# Designing a minibinder for ubiquinone biosynthesis O-methyltransferase

The target is ubiquinone biosynthesis O-methyltransferase from Pseudomonadota.

Target sequence: MANTASSTIDPREAAHFGGMAADWWDPKGSSAMLHKLNPVRLRYIRDAIDRHWPGHDRSFRPLAGRRALDVGCGAGLLSEPLARMGAALTALDAAEENIAVARSHAAGQGLAIDYRATPVEQLEESGFDLVTSMEVIEHVADPAAFVAALAEKLAPGGLLILSTPNRTPLSRLAMITIGESIGGIPKGTHDWHKFINPEELTKLLEDAGLEVIDSAGISFTPGRGFILSPNQAIDYLLTARHRQG

Starting binder: QDEKEEREIEELIKEAEELLKEMKKALEKDDDNPEELQKLIKEFIKIATKLLEAMQDFQDKGGGGHDPKKFDKMIDRLVEEYEEVMKEREKRQ

Co-folded model of the target and the binder:
Amino acid sequence: MANTASSTIDPREAAHFGGMAADWWDPKGSSAMLHKLNPVRLRYIRDAIDRHWPGHDRSFRPLAGRRALDVGCGAGLLSEPLARMGAALTALDAAEENIAVARSHAAGQGLAIDYRATPVEQLEESGFDLVTSMEVIEHVADPAAFVAALAEKLAPGGLLILSTPNRTPLSRLAMITIGESIGGIPKGTHDWHKFINPEELTKLLEDAGLEVIDSAGISFTPGRGFILSPNQAIDYLLTARHRQG
Amino acid sequence: QDEKEEREIEELIKEAEELLKEMKKALEKDDDNPEELQKLIKEFIKIATKLLEAMQDFQDKGGGGHDPKKFDKMIDRLVEEYEEVMKEREKRQ
């Protein structure tokens, strides 16, 4: 009776992606930088949730009854905490391999997350209360079209939260020092010339009918690691909503 | 106080530049001594880390009348040269 409706995955492929999931989810594996960055991103997101939906108990489930969309979810490092906060979560990544890894890990955790291997432009569902896209926009071919797609998925009273590296000389220097301090250097996966500064991203959001209502920076030192700060020179986060008219 | 912070950043940039020159020399030696280059890379990363911290502290204090782009060109040049050295090292491995 073990074989039910979802037996389309070859057992050898499942074992392979299970092994990849163990590495992605190992804090000392190939994704060590993302593991260290994740608490900072979650603190920012939680603060935004608490401000926007303040009538809820400050429990572990502040997203109960809310629909969330995580765009560019990778192996699910951000998606799983969002689901644990109570969200009905849909999570997207264009790479089938990433989604297979994410599904394998979530199954082992007993989490029900709707993982889809698709670009956001092809997702039919909309009306999400929370849309997150962390460290993705610097990799997309058309940032304006990407932002417009995110805005289309966002419910009228919802929040969009983005993070991305800034295009500054300091972020260039930080890429060297962070890579040597933590490891997991993403050669060819980041191109400083493609980085988007906060003013440019705000313009893209405004052109898509959104308004920025909050922002923060992420700073790095070897002694303190990643921390939230007002300094946006290295990496930053923006919270946006539909323009209220 | 502002001049002192700027001098510290300028000195760190100069130290990083000197280390890059030494790294380039180590690569040119047709190197049976990879230990020398590794030591220089470690020293460069230490200086780059100090520079990163000094620049963040400077910016966090508001810079007080400083040109925020004063060091942009110098830092860009440092990173470009470092990346060129590391590409050359990779070729020789």

All structures and binding effects here, however plausible, are predictions rather than measurements.

## 1. M55F/D76Q

Q: Binder M55 rests on target L170, while binder D76 touches target P169 and forms a salt bridge with R172. How does M55F/D76Q compare with the starting design?

A: It probably matches it, so the starting design remains the current lead and both changes are dropped. F55 keeps the same contact, while Q76 only grazes the target. The salt bridge at 76 appears dispensable.

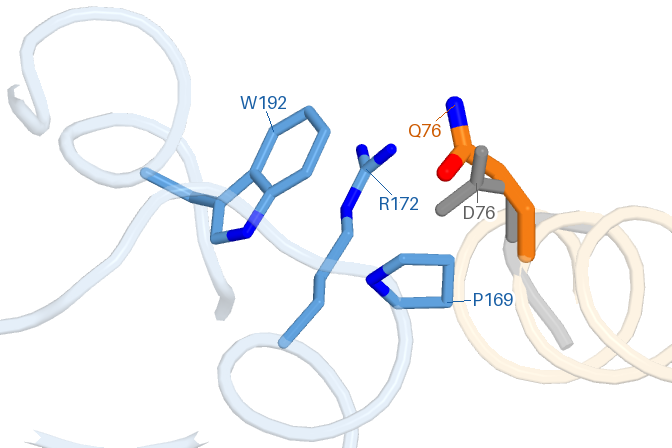
D76Q beside target P169, R172 and W192, with the old side chain gray, the new one orange and target residues blue. Throughout, dashed lines are the polar contacts of just the one model drawn; the text follows the consensus of the predictions, so the two can differ.

## 2. A48P/L52M/D72Q

Q: Binder A48 grazes target L173 and T177, binder L52 lies against target L170, L173 and A174, and binder D72 meets target P169. Would A48P/L52M/D72Q hurt the binder's grip?

A: Yes, predicted binding is far weaker. P48 contacts target L173, M52 trades it for T177 and I234, and Q72 hardly reaches P169. Proline lacks the backbone NH a helix needs, making P48 a likely culprit, though it is not tested alone.

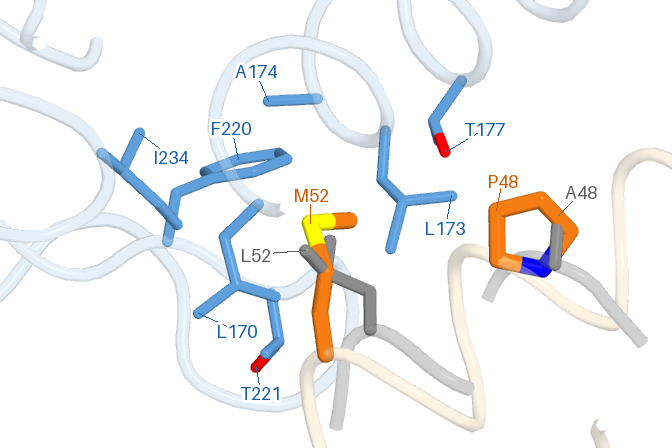
L52M and A48P near target L170, L173, A174 and T177.

## 3. T49V/E53K

Q: Binder T49 touches target P222, and binder E53 touches target T221. True or false: would T49V/E53K favor binding over the current lead?

A: False; predicted binding is about the same. V49 adds contact with target T177, while K53 only brushes P222. Tolerance of a charge reversal suggests that 53 is peripheral.

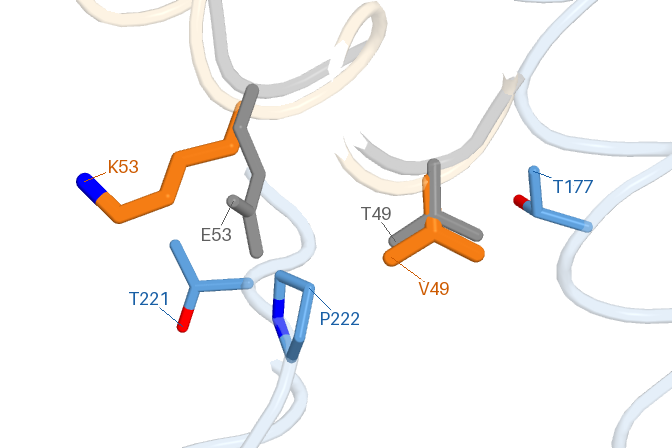
T49V and E53K beside target T177, T221 and P222.

## 4. A48F/Y82N

Q: Binder A48 scarcely meets target L173 and T177, and binder Y82 leans on target I176. How does A48F/Y82N fare against the current lead?

A: It probably underperforms. F48 presses on target L173, I176 and T177, and N82 still meets I176, but binder V79 loses target L173 and binder E80 its salt bridge to target R172. Bulk at 48 may displace neighbors, or asparagine may cover the greasy I176 poorly.

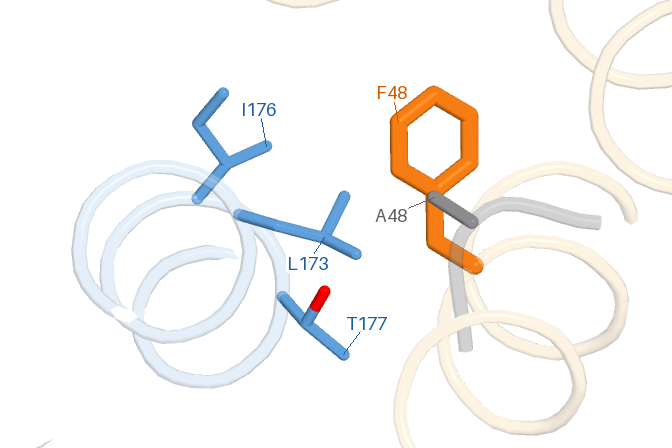
A48F against target L173, I176 and T177.

## 5. Q56L/V79T

Q: Binder Q56 hydrogen-bonds to target S219 and the F220 backbone, and touches I234. Binder V79 sits on target R172, L173 and I176. Would Q56L/V79T weaken binding?

A: No, it is predicted to improve it, and this candidate becomes the current lead. L56 gives up the hydrogen bonds and nestles against target L170 and I234, while T79 keeps valine's partners. Burying leucine in a hydrophobic patch plausibly outweighs the lost bonds, although the changes are not separated.

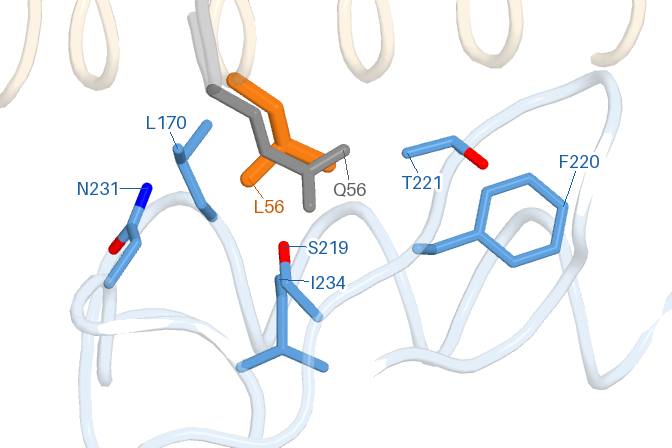
Q56L among target L170, S219, F220 and I234.

## 6. K69A/D72E/E83D

Q: Binder K69, in a loop, has no lasting target contact. Binder D72 meets target P169, and binder E83 pairs with target R172. True or false: does K69A/D72E/E83D favor binding?

A: False; the prediction is essentially unchanged, so the current lead stays. A69 remains free and E72 keeps its contact. The shorter D83 retains the salt bridge and hydrogen-bonds to the side chain and backbone of target T189, with no evident net gain.

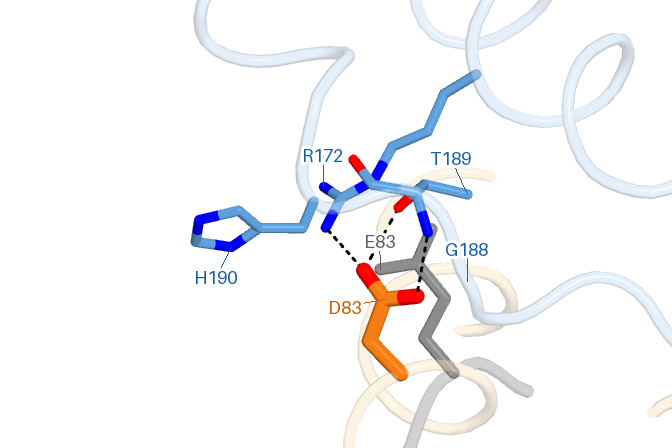
E83D near target R172, G188, T189 and H190.

## 7. M55W/D60Y/E83V

Q: Binder M55 touches target L170, binder D60 hydrogen-bonds to target N231, and binder E83 pairs with target R172. How does M55W/D60Y/E83V compare with the current lead?

A: It probably falls far short. W55 stays on target L170, but Y60 only skims I227 and V83 hardly meets R172. Losing both polar anchors is a likely cause, and tryptophan's bulk may contribute.

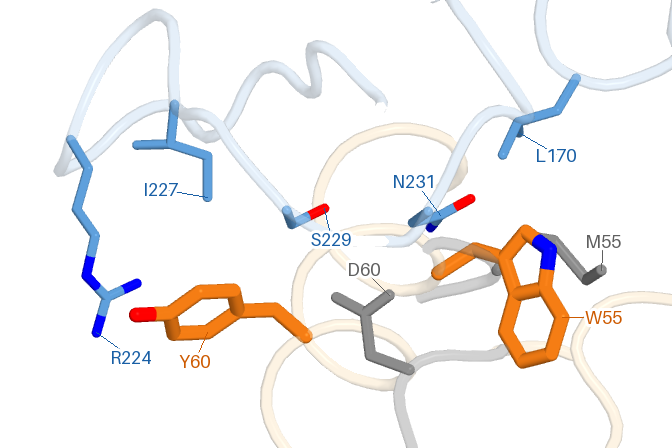
D60Y and M55W near target L170, I227 and N231.

## 8. L52F/E53L/D76E

Q: In the current lead, binder L52 contacts target L173 and A174, binder E53 brushes target P222, and binder D76 touches target P169. Would L52F/E53L/D76E loosen the grip?

A: No, predicted binding holds steady. F52 additionally reaches target L170 and I234, while L53 and E76 keep the old contacts. Binder M55 loses target L170, so the ring may simply redistribute the packing.

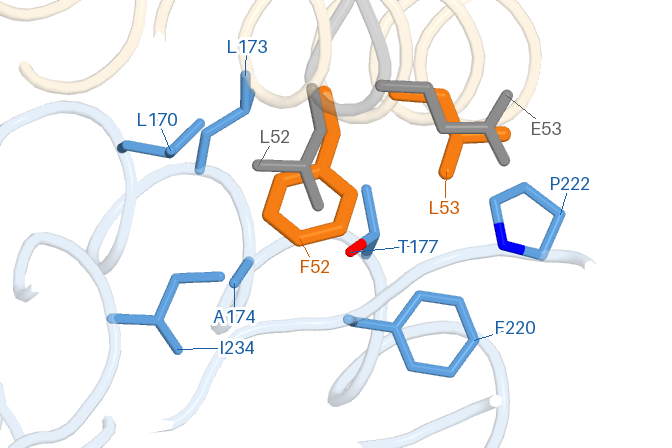
L52F and E53L near target L170, L173, A174, P222 and I234.

## 9. M55F/D60S

Q: Binder M55 lies on target L170, and binder D60 hydrogen-bonds to target N231. True or false: would M55F/D60S strengthen binding?

A: False; it is predicted to disfavor binding sharply. F55 keeps its contact, but S60 has no stable partner. Since M55F appears tolerated in candidate 1, suspicion falls on serine, which is uncharged and perhaps too short to reach target N231.

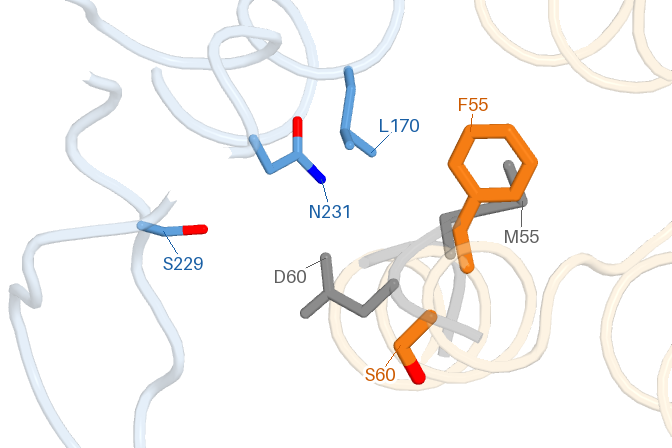
D60S and M55F beside target L170, S229 and N231.

## 10. A48N/Q59Y/T79V

Q: Binder A48 grazes target L173 and T177, binder Q59 hydrogen-bonds to target N231, and binder T79 contacts target R172, L173 and I176. How does A48N/Q59Y/T79V measure up?

A: It probably trails the current lead. N48 hydrogen-bonds to target T177 and the L173 backbone, but Y59 loses N231 and V79 loses L173. The new bonds may not repay those losses.

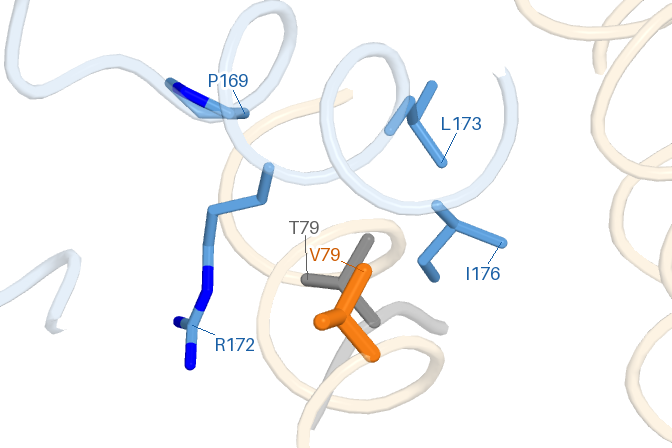
T79V beside target P169, R172, L173 and I176.

## 11. D76W/T79W/E90Q

Q: Binder D76 touches target P169, binder T79 sits on target R172, L173 and I176, and binder E90 pairs with target K187. Would D76W/T79W/E90Q hurt binding?

A: Yes, the predicted loss is large. W76 spreads over target T168, P169, R172 and W192, and W79 adds a hydrogen bond to the P169 backbone. Q90 loses its salt bridge, and binder I75 and E80 lose contacts too. Two large rings a helical turn apart probably crowd the interface.

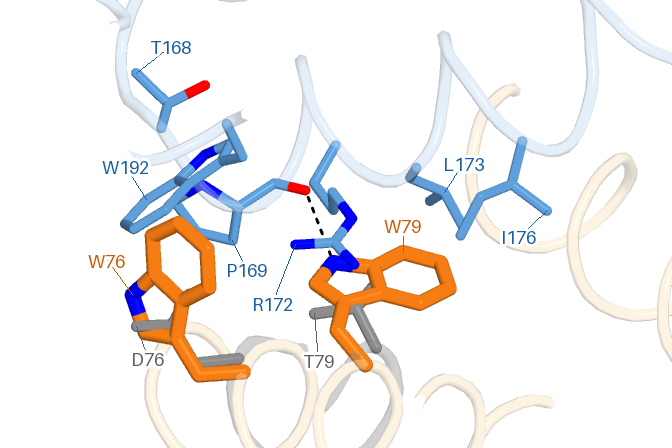
T79W and D76W against target P169, R172, L173, I176 and W192.

## 12. K69A/E83D

Q: Binder K69 makes no steady target contact, and binder E83 pairs with target R172. True or false: does K69A/E83D favor binding over the current lead?

A: False; binding is expected to stay level. A69 remains unengaged, while D83 keeps the salt bridge, again bonds to target T189 and touches G188. Binder Y82 loses a hydrogen bond to target E180, possibly offsetting these additions.

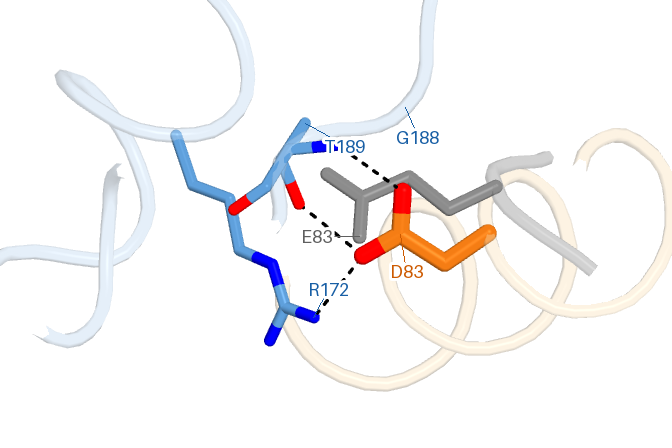
E83D beside target R172, G188 and T189.

## 13. E80D/E90L

Q: Binder E80 and E90 form salt bridges with target R172 and K187, respectively. How does E80D/E90L compare with the current lead?

A: It probably performs about equally. D80 preserves its bridge, while L90 has no lasting contact. The pairing with target K187 seems to matter little, as is common for exposed salt bridges.

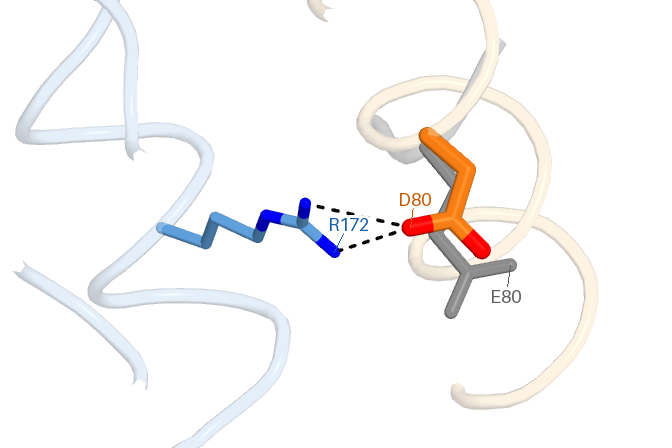
E80D beside target R172.

## 14. D72R/E90D

Q: Binder D72 rests on target P169, and binder E90 pairs with target K187. Would D72R/E90D weaken the binder's hold?

A: Yes, predicted binding weakens. R72 still touches target P169, and D90 loses a bridge that candidate 13 does without. The contacts leave the drop unexplained, though added positive charge near target R172 could be unfavorable.

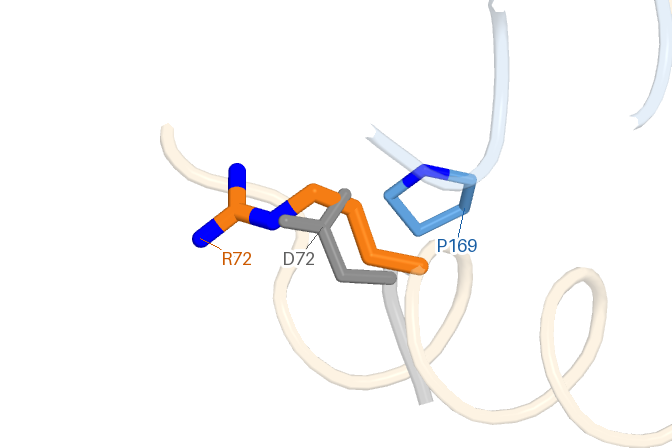
D72R beside target P169.

## 15. A48I/Q59Y

Q: Binder A48 lightly touches target L173 and T177, and binder Q59 hydrogen-bonds to target N231. True or false: would A48I/Q59Y favor binding?

A: False; it is expected to disfavor it. I48 contacts target L173, I176 and T177, while Y59 exchanges its hydrogen bond for contact with L170. Binder L52 and T79 both lose target L173, suggesting that isoleucine wedges them away, though the missing bond could also be responsible.

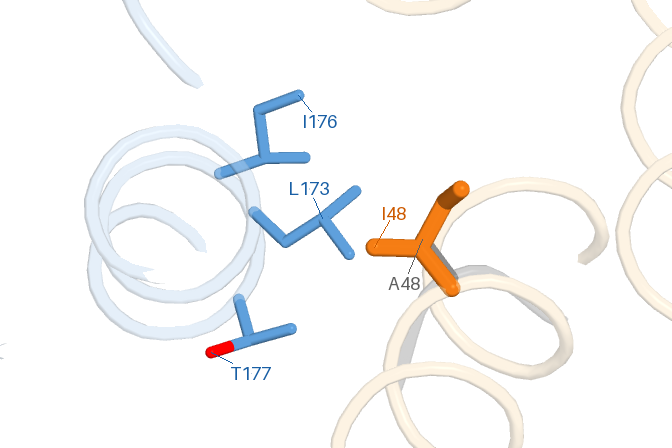
A48I against target L173, I176 and T177.

## 16. L51W/E80W

Q: Binder L51 lies against target L173, and binder E80 pairs with target R172. How does L51W/E80W stand against the current lead?

A: It probably does worse. W51 stays on target L173 while binder I75 loses it, and W80 finds no steady partner. Crowding at 51 or the removed charge at 80 may be the cost.

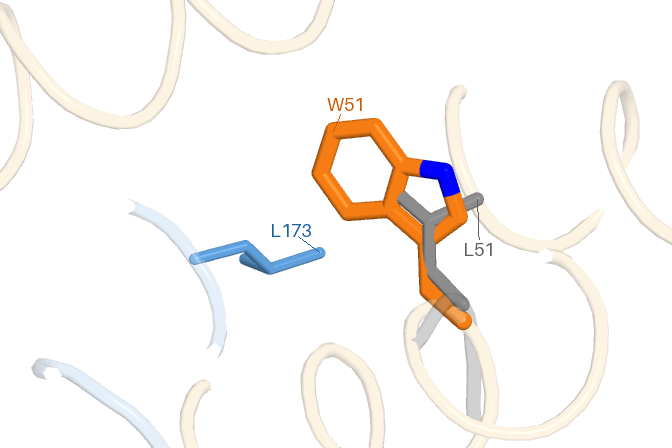
L51W against target L173.

## 17. E53N/D76G

Q: Binder E53 skims target P222, and binder D76 touches target P169. Would E53N/D76G harm binding?

A: No, it is predicted to hold steady. N53 and G76 only graze those same partners, so neither original side chain seems essential. Binder E80 also loses its bridge to target R172 without evident cost.

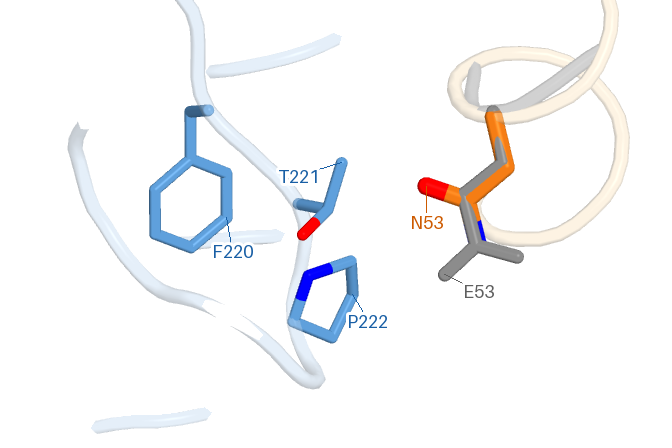
E53N near target F220, T221 and P222.

## 18. A48G/Y82F/E83D

Q: Binder A48 grazes target L173 and T177. Binder Y82 touches target I176 and hydrogen-bonds to E180, and binder E83 pairs with target R172. True or false: does A48G/Y82F/E83D favor binding?

A: True, as predicted here, and it becomes the current lead. G48 still only grazes the target, F82 contacts target I176 and P186, and D83 holds R172 and T189. Binder I45 shifts from target E180 to T177 and P186. E83D brings no net gain in candidates 6 and 12, so closer hydrophobic packing allowed by G48, F82 or the combination is a plausible explanation.

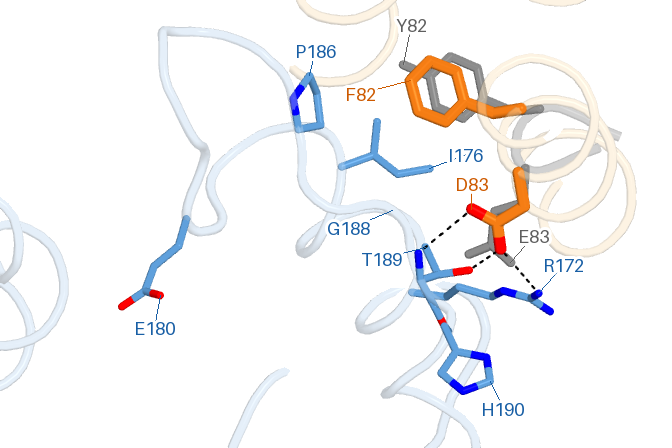
E83D and Y82F near target R172, I176, E180, P186 and T189.

## The resulting design

Candidate 18 is the best overall. It carries A48G/Q56L/V79T/Y82F/E83D and is predicted to bind better than the start, with a confidently modelled interface.

Final binder: QDEKEEREIEELIKEAEELLKEMKKALEKDDDNPEELQKLIKEFIKIGTKLLEAMLDFQDKGGGGHDPKKFDKMIDRLTEEFDEVMKEREKRQ

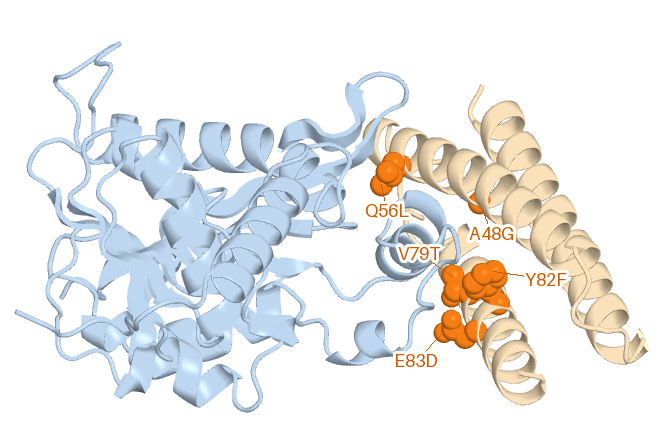
The final complex, with the target pale blue, the binder pale orange and side chains that differ from the start as orange spheres.

## What this target wants

The predictions favor hydrophobic cover for the target helix spanning P169 to I178. Binder L51, L52, M55, L56 and I75 supply much of it, with L56 also reaching target F220 and I234. Binder F44, I45 and F82 extend that cover across target I176, T177 and P186. Small residues suit binder 48, and compact threonine suits 79.

Polar anchors flank this patch. The predictions favor keeping binder Q59 and especially D60 on target N231, along with an acid at binder 83 for target R172. Binder 53, 69, 76 and 90 appear more forgiving.

They argue against proline or larger side chains at binder 48, tryptophans crowding the interface, and possibly positive charge at 72, although each appears only alongside other changes. Extra contacts alone do not ensure better predicted binding, particularly when neighboring residues lose theirs.